Recognition of a cupin domain by an antibody Fv

A valine ends the chain of the target, a cupin type-2 domain-containing protein from Alphaproteobacteria. In the starting complex it lay between the third hypervariable loops of an antibody's VH and VL, while CDR-H1 ran along the target's charged N-terminal segment. Every structure and binding effect described here was computed rather than measured.

Target sequence: MKAERKREPVKDASHLYEVERRAYHLERPGFRIAELQLSPTQKVPWHSHSNISDTFYVLQGTMRLFLQEPKQEVILQPGESFVAAIGRPHLVTNGGQTSLTFLIMQGVGEYDYVPLV

Starting Fv: VH: EVQLVESGPALVKPTQTLTLTCSFSGFSLDDPYITISWIRQPPGKALEWLALISFYGKFGYITYSSSLKTRLTISKDTSKSQVVLTMTNMDPVDTATYYCARLVKLEKVLGRPFDLWGRGTLVTVSS VL: QPVLTQPPSASGTPGQRVTISCSGSSSNIGFYGVSWYQQVPGTAPKLLIYGNNKRPSGVPDRFSGSKSATSASLAISGLQSEDEADYYCAAVDDSGSVSVVFGGGTKLTVL

In silico complex, binder last:
């Protein structure tokens, strides 16, 4: 039986979790700006990115962001931002009772999506 | 051949530190869809997950069972194709078969199943 | 407390359909779904079902799975004597640090 080949990382995570709305405002090699809208029960599951950081900027609602290495919880209101560094695992949740709308500025580097679990 | 093999002592005295090794072949941990976990099963009892480790890129991820995290350390040696679990302060209640298992994303669904298991190694903690 | 709950035992006669339940929460089964494992005594567990209802290659189609809200069910139709085993559900849980949780297991007896 042959050895298994290494699999390629996910380059398009749009099918891996549900959101109310997704839009792309800018996409260039190595950088993009996406807008996501999450219901109170939707979330972006635990994951990391190998080559890029995520900068979150909240537009409406409240973000409750969980991170590891080190463990951290961050609450973001509209107009606030936070950077999940390259390689840092994070979980994006809606911290309120209405839709959460935010920008993700992702870069600079080759995008991937590395699910933790 | 794709496989995982557990090795370690069959007998450990109370208070000693257990060290278990999972040797794997036929696949690379440098794969974003693969992690290795340790799971244990006391005789006649349920499966209990202990820890996992991923190796993709330079930023590996490690997580532990919350109830056991102060006693567990998981590490890797990619040059030897091995994952090591260390569990401190062993007690007779820790007597169990210890499995290493591979978590893998098989399709575009959330969650990763354990698709490959080692045969397990029985560790008895007794004076 | 994110504990997956299974009945401790189940039974059926050859040819019957048996179901095994698994109750979880929104932080595990409800979001991440469920996988199911068969364990014949003295052997390692074997994957039966992943992604709630998908069968890996080599698992007979008489094994099926389903999920409703935060609960899951394994069904075995056309029950056979070799199906006598322990069955476990499992799920990713994110109520604290990300982890994996197993159900307590169900011992299936074929009468």

Numbering is sequential along each chain and follows no antibody scheme. Binder residues are marked VH or VL, and unmarked residues belong to the target. Each design was made from, and compared with, the best sequence so far, called the parent sequence.

The first design was VH G26S+Y61E. VH Gly26 in CDR-H1 had shared a main-chain hydrogen bond with Glu4, and VH Tyr61 in CDR-H2 had rested against Gln68 and Leu116. The result was predicted to be a far looser binder than the parent sequence. VH Glu61 hydrogen-bonded to Ser48 and touched Val114 and Leu116, but the pose shifted and VH Ser26 made no stable contact. The lost bond may have needed a backbone shape that glycine adopts easily.

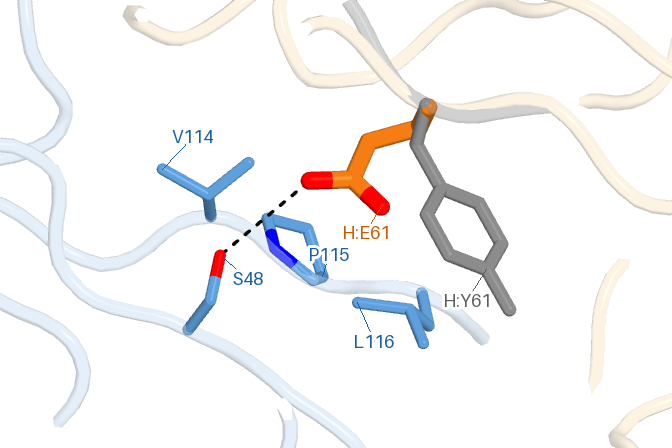
VH Y61E near Ser48, Val114 and Leu116, with the old binder laid onto the new pose, the old side chain gray, the new one orange and target residues blue. Throughout, dashed lines are the polar contacts of just the one model drawn; the description keeps to bonds found in a majority of the models.

VL F31L+V98I altered a CDR-L1 ring lying against Lys43 and Pro45 and a CDR-L3 valine touching Trp46 and Val117. Following these substitutions, the Fv was predicted to bind more weakly. Both new side chains kept the old partners, and minor packing changes elsewhere offered no clear explanation.

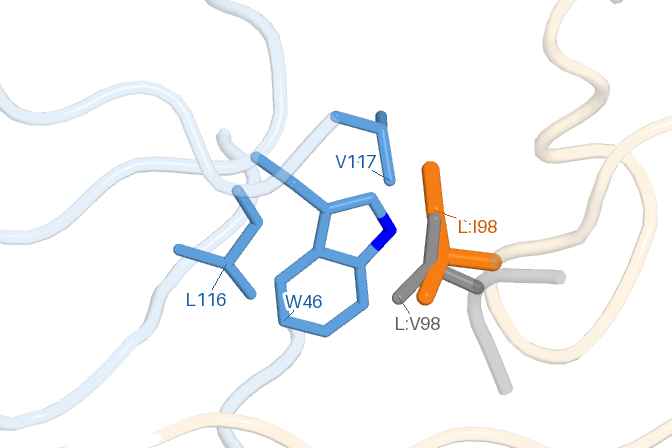
VL V98I beside Trp46, Leu116 and Val117.

VH F59Y + VL F31G added a hydroxyl to the CDR-H2 ring touching Ile86 and Gly87 and removed the ring beside Lys43 and Pro45. In predicted binding, the advantage went to the parent sequence by a wide margin. VH Tyr59 found no stable partner and VL Gly31 only grazed its neighbours. Lost nonpolar packing was a plausible cause, although the two effects could not be separated.

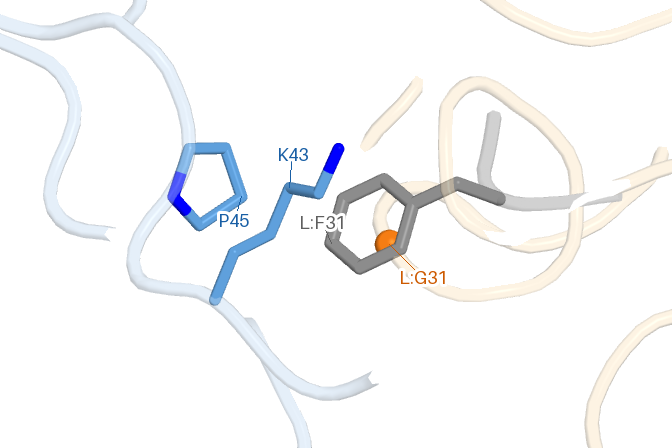
VL F31G beside Lys43 and Pro45.

VH Y33D + VL F31I replaced the same VL ring along with a CDR-H1 tyrosine that touched Arg7, Val10 and Pro115 and hydrogen-bonded to the Val10 backbone. The prediction was a much worse binder. The complex could not be modelled reliably, so its contacts were unknown. A small charged group would probably be a poor replacement for a ring lying against valine and proline.

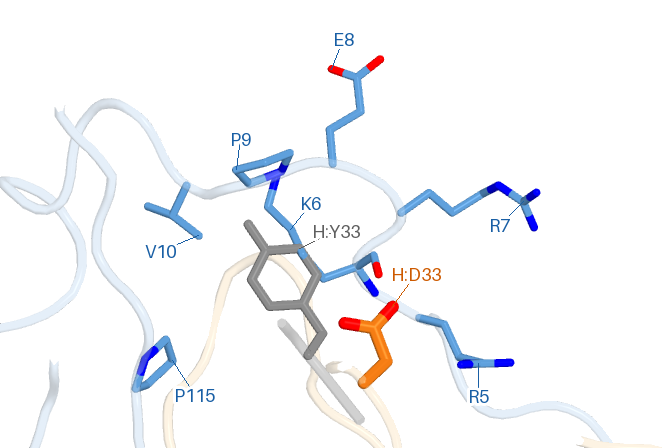
VH Y33D with the Arg5 to Val10 segment and Pro115.

In VH D30G+Y33G, that tyrosine was removed together with a CDR-H1 aspartate that formed a salt bridge with Lys6. The resulting Fv was computed to be a looser binder than the parent sequence. Neither glycine held a contact, the pose moved, and hydrogen bonds to the Glu4 and Arg7 backbones disappeared. The two side chains had probably helped align the loop with the N-terminal segment.

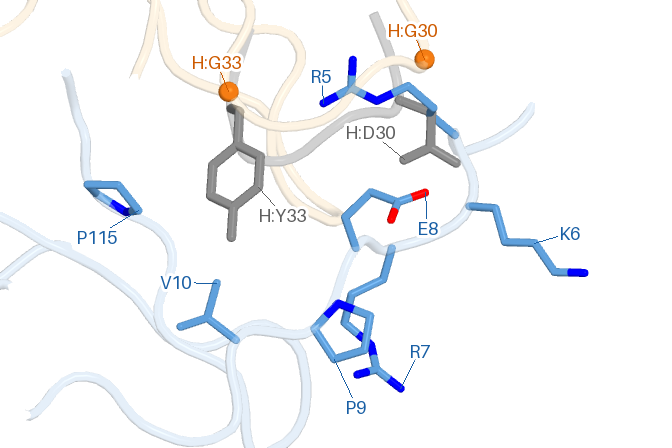
VH D30G+Y33G with the Arg5 to Val10 segment and Pro115.

VH R102I + VL Y32N changed a CDR-H3 arginine paired with Glu4 and a CDR-L1 tyrosine that brushed Pro45 and Trp46. After these substitutions, modelled binding was much weaker. VL Asn32 hydrogen-bonded to Trp46, but VH Ile102 had no lasting contact, and in the shifted pose VH Val2 and VH Gly26 also released Glu4. The salt bridge may have held that glutamate in place for its other partners.

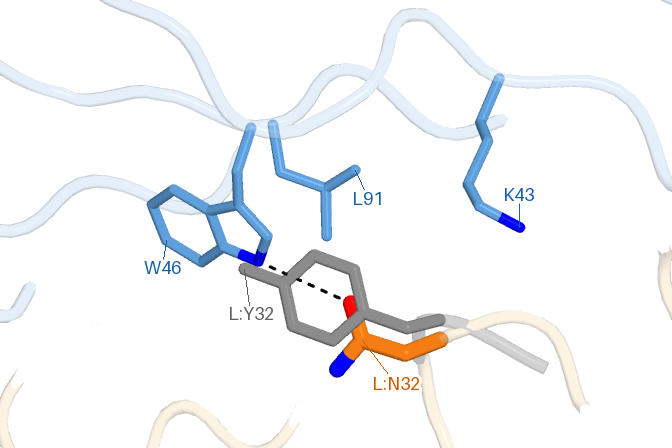
VL Y32N near Lys43, Trp46 and Leu91, with the old binder laid onto the new pose.

VH K105R + VL V98I exchanged a CDR-H3 lysine resting on Pro115 and enlarged the valine beside Trp46 and Val117. Against the parent sequence, the predicted advantage lay with the variant, which became the new parent. VH Arg105 hydrogen-bonded through its backbone to Arg7, and it both touched Leu16 and bonded to that residue's backbone. VL Ile98 added Leu116 to its partners. Arginine's larger set of hydrogen-bond donors and isoleucine's extra carbon may each have helped.

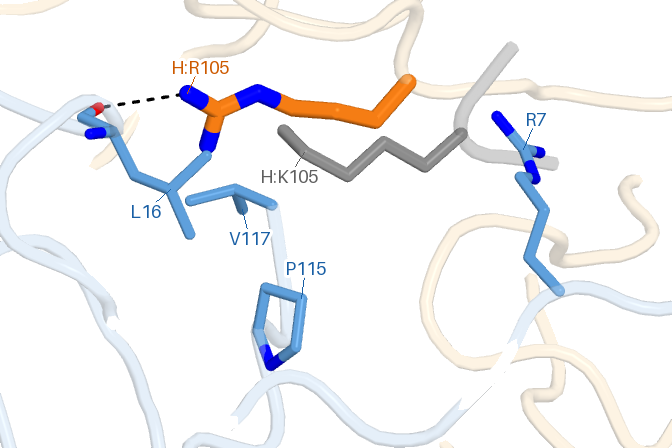
VH K105R among Arg7, Leu16, Pro115 and Val117.

VH F59Y+V104N involved the ring on Ile86 and Gly87 and a CDR-H3 valine that scarcely reached Arg7. The calculation gave a better binder, and both substitutions were carried forward. VH Tyr59 kept only Gly87, while VH Asn104 hydrogen-bonded to Arg7. An amide probably suited this charged neighbour better than a hydrocarbon did, although it was not tested alone.

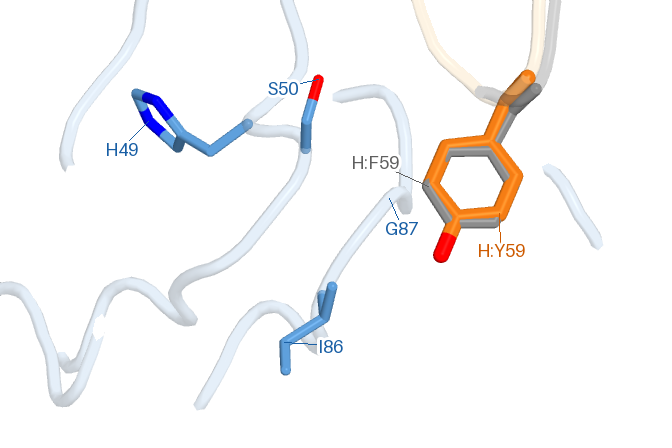
VH F59Y near His49, Ser50, Ile86 and Gly87.

The design VH R112I + VL V92A changed residues in CDR-H3 and CDR-L3 that both touched Val117, the arginine also bonding to the backbones of Pro115 and Val117. It emerged as a looser predicted binder than the parent sequence. Both replacements still touched Val117, but those hydrogen bonds were gone, suggesting that the chain end favored a polar partner as well as nonpolar cover.

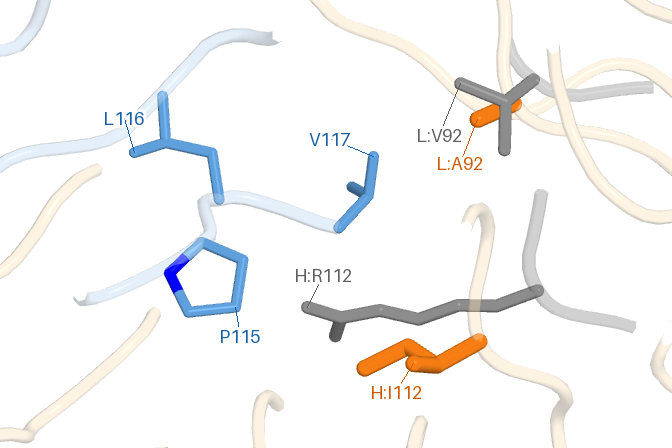
VH R112I + VL V92A around Pro115, Leu116 and Val117.

VH F27K + VL S97L replaced a CDR-H1 phenylalanine in marginal contact with Glu4 and a CDR-L3 serine just reaching Gln68. With these substitutions, the Fv was expected to bind far more weakly. Each new side chain settled against its neighbour, but VH Lys27 brought a positive charge close to Arg7, and VH Pro32 left Arg7 and Val10. Repulsion may have unsettled CDR-H1.

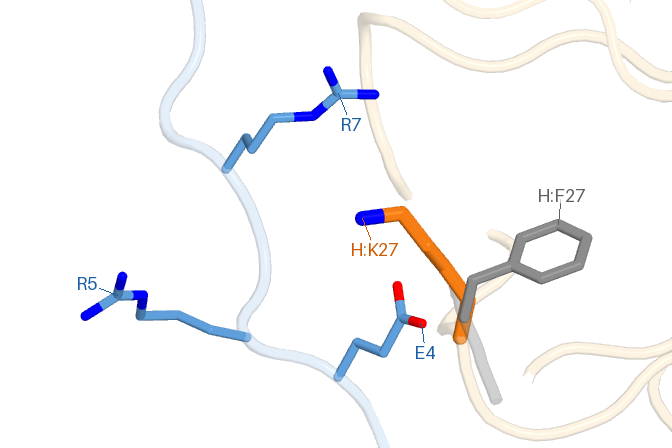
VH F27K near Glu4, Arg5 and Arg7, with the old binder laid onto the new pose.

VH L110I + VL S26A altered a CDR-H3 leucine that skimmed Leu16 and Pro45 and a CDR-L1 serine at the edge of Lys43. The predicted comparison was roughly a tie, and the parent sequence was retained. VH Ile110 lightly touched Leu16 and Tyr17, and VL Ala26 still only brushed Lys43. Conservative changes at such peripheral positions presumably mattered little.

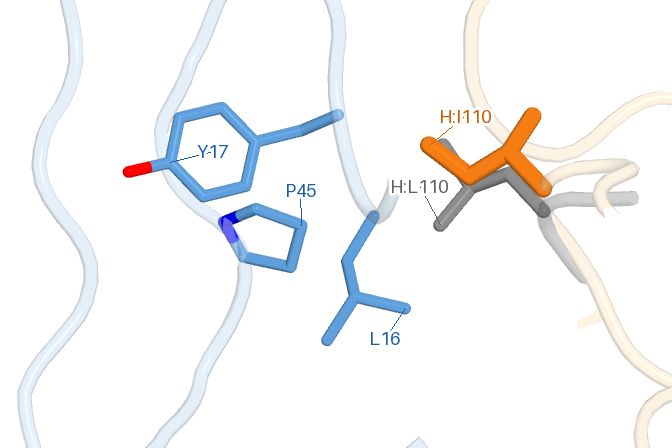
VH L110I near Leu16, Tyr17 and Pro45.

VH R102N + VL S97Q put amides in place of the arginine paired with Glu4 and the serine near Gln68. The computed result was a far worse binder. VH Asn102 merely grazed Arg5, as VL Gln97 did Gln68 and Lys71. The pose shifted, and Glu4 again lost VH Val2 and VH Gly26. Neither a polar nor a nonpolar replacement had preserved this cluster, which pointed to a need for arginine's charge and reach.

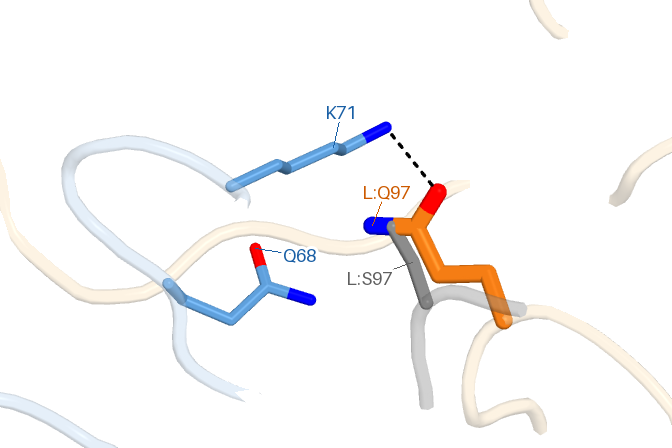
VL S97Q beside Gln68 and Lys71.

VH P113A + VL S97D changed a CDR-H3 proline with no stable target contact and the same serine near Gln68. The product was a tighter predicted binder than the parent sequence and took its place. VL Asp97 formed a salt bridge with Lys71, which neither leucine nor glutamine could offer. VH Ala113 still made no lasting contact, but Val117 gained packing from VH Leu52 and a hydrogen bond from VH Arg105. Charge pairing and a relaxed loop may both have contributed.

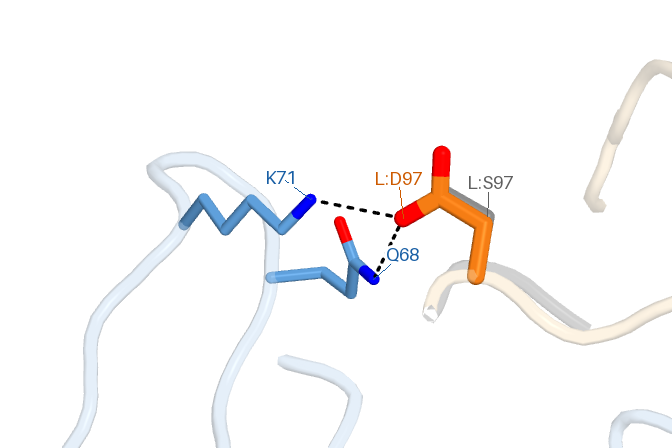
VL S97D beside Gln68 and Lys71.

VH Y61K+N104P replaced the tyrosine resting on Leu116 and the asparagine bonded to Arg7. Following this pair, predicted binding was much weaker. VH Lys61 kept Leu116, reached Pro89, paired with Glu69 and bonded to the Gly87 backbone. VH Pro104, however, lost the bond to Arg7, and VH Pro32 slipped off Arg7 and Val10. These losses, perhaps with strain from the new proline, may have outweighed the added contacts.

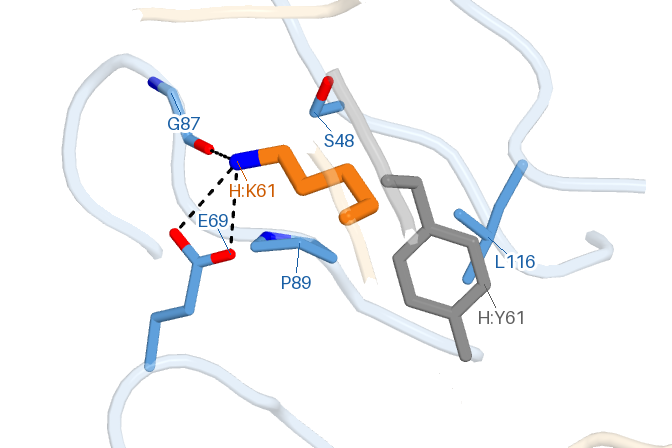
VH Y61K among Glu69, Gly87, Pro89 and Leu116.

VH G26S+S54P changed the glycine bonded to Glu4 and a CDR-H2 serine in faint contact with Leu116. The computed advantage went to the parent sequence. VH Ser26 only brushed Ala3 and Glu4, and VH Pro54 had no stable partner. The main-chain bond had now vanished in both designs containing VH Ser26, consistent with a preference for glycine.

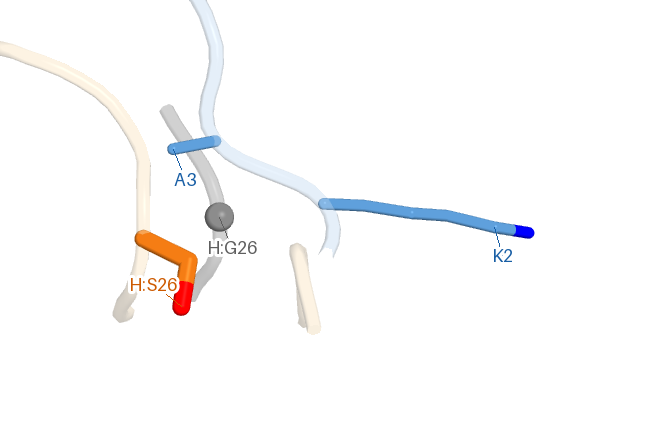
VH G26S near Lys2 and Ala3.

VH Y33L+R112I put aliphatic side chains in place of the tyrosine touching Arg7, Val10, Leu16 and Pro115 and the arginine that touched Val117 and bonded to its backbone. The prediction was a far poorer binder. VH Leu33 lost Leu16, VH Ile112 kept its packing without the hydrogen bond, and VH Pro32 left Arg7 and Val10. Nonpolar bulk apparently could not replace the ring and the donor together.

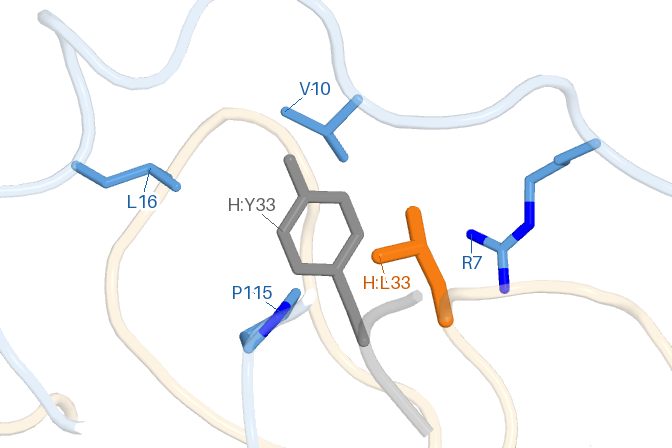
VH Y33L among Arg7, Val10, Leu16 and Pro115.

The best design overall carried VH F59Y+V104N+K105R+P113A and VL S97D+V98I. It was predicted to bind far better than the starting Fv, and its interface was modelled with confidence.

Final Fv: VH: EVQLVESGPALVKPTQTLTLTCSFSGFSLDDPYITISWIRQPPGKALEWLALISFYGKYGYITYSSSLKTRLTISKDTSKSQVVLTMTNMDPVDTATYYCARLNRLEKVLGRAFDLWGRGTLVTVSS VL: QPVLTQPPSASGTPGQRVTISCSGSSSNIGFYGVSWYQQVPGTAPKLLIYGNNKRPSGVPDRFSGSKSATSASLAISGLQSEDEADYYCAAVDDSGDISVVFGGGTKLTVL

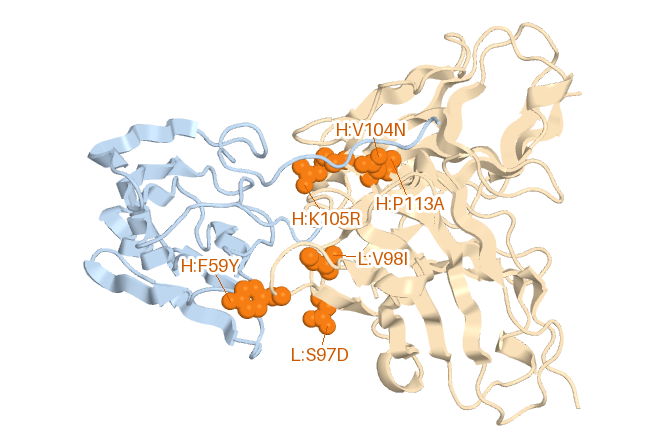
The whole final complex, with the target pale blue, the binder pale orange and side chains that differ from the start as orange spheres.

The predictions favored a binder that held both ends of the target chain. At the N-terminal end, this meant glycine at VH 26 and arginine at VH 102 for Glu4, and aspartates at VH 30 and 31 for Lys6 and Arg7. Asparagine at VH 104 and arginine at VH 105 supplied further hydrogen bonds, while the ring of VH Tyr33 linked Arg7 and Val10 to Pro115. At the C-terminal end, the models favored packing from VH Tyr61, VL Val92 and VL Ile98 around Leu116 and Val117, with VH Arg105 and VH Arg112 bonding to the terminal backbone. Nearby, they favored an aromatic ring at VL 31 against Lys43 and Pro45, and aspartates at VL 94 and 97 opposite Lys43 and Lys71.

The predictions disfavored removing the charge that faced Glu4, replacing VH Gly26, placing lysine near Arg7, and giving up the rings at VH 33, VH 61 or VL 31. They also disfavored exchanging the hydrogen-bonding side chains at VH 104 or VH 112 for nonpolar ones. Because every substitution was made with a partner, these preferences remained inferences, firmest where different designs lost the same contact.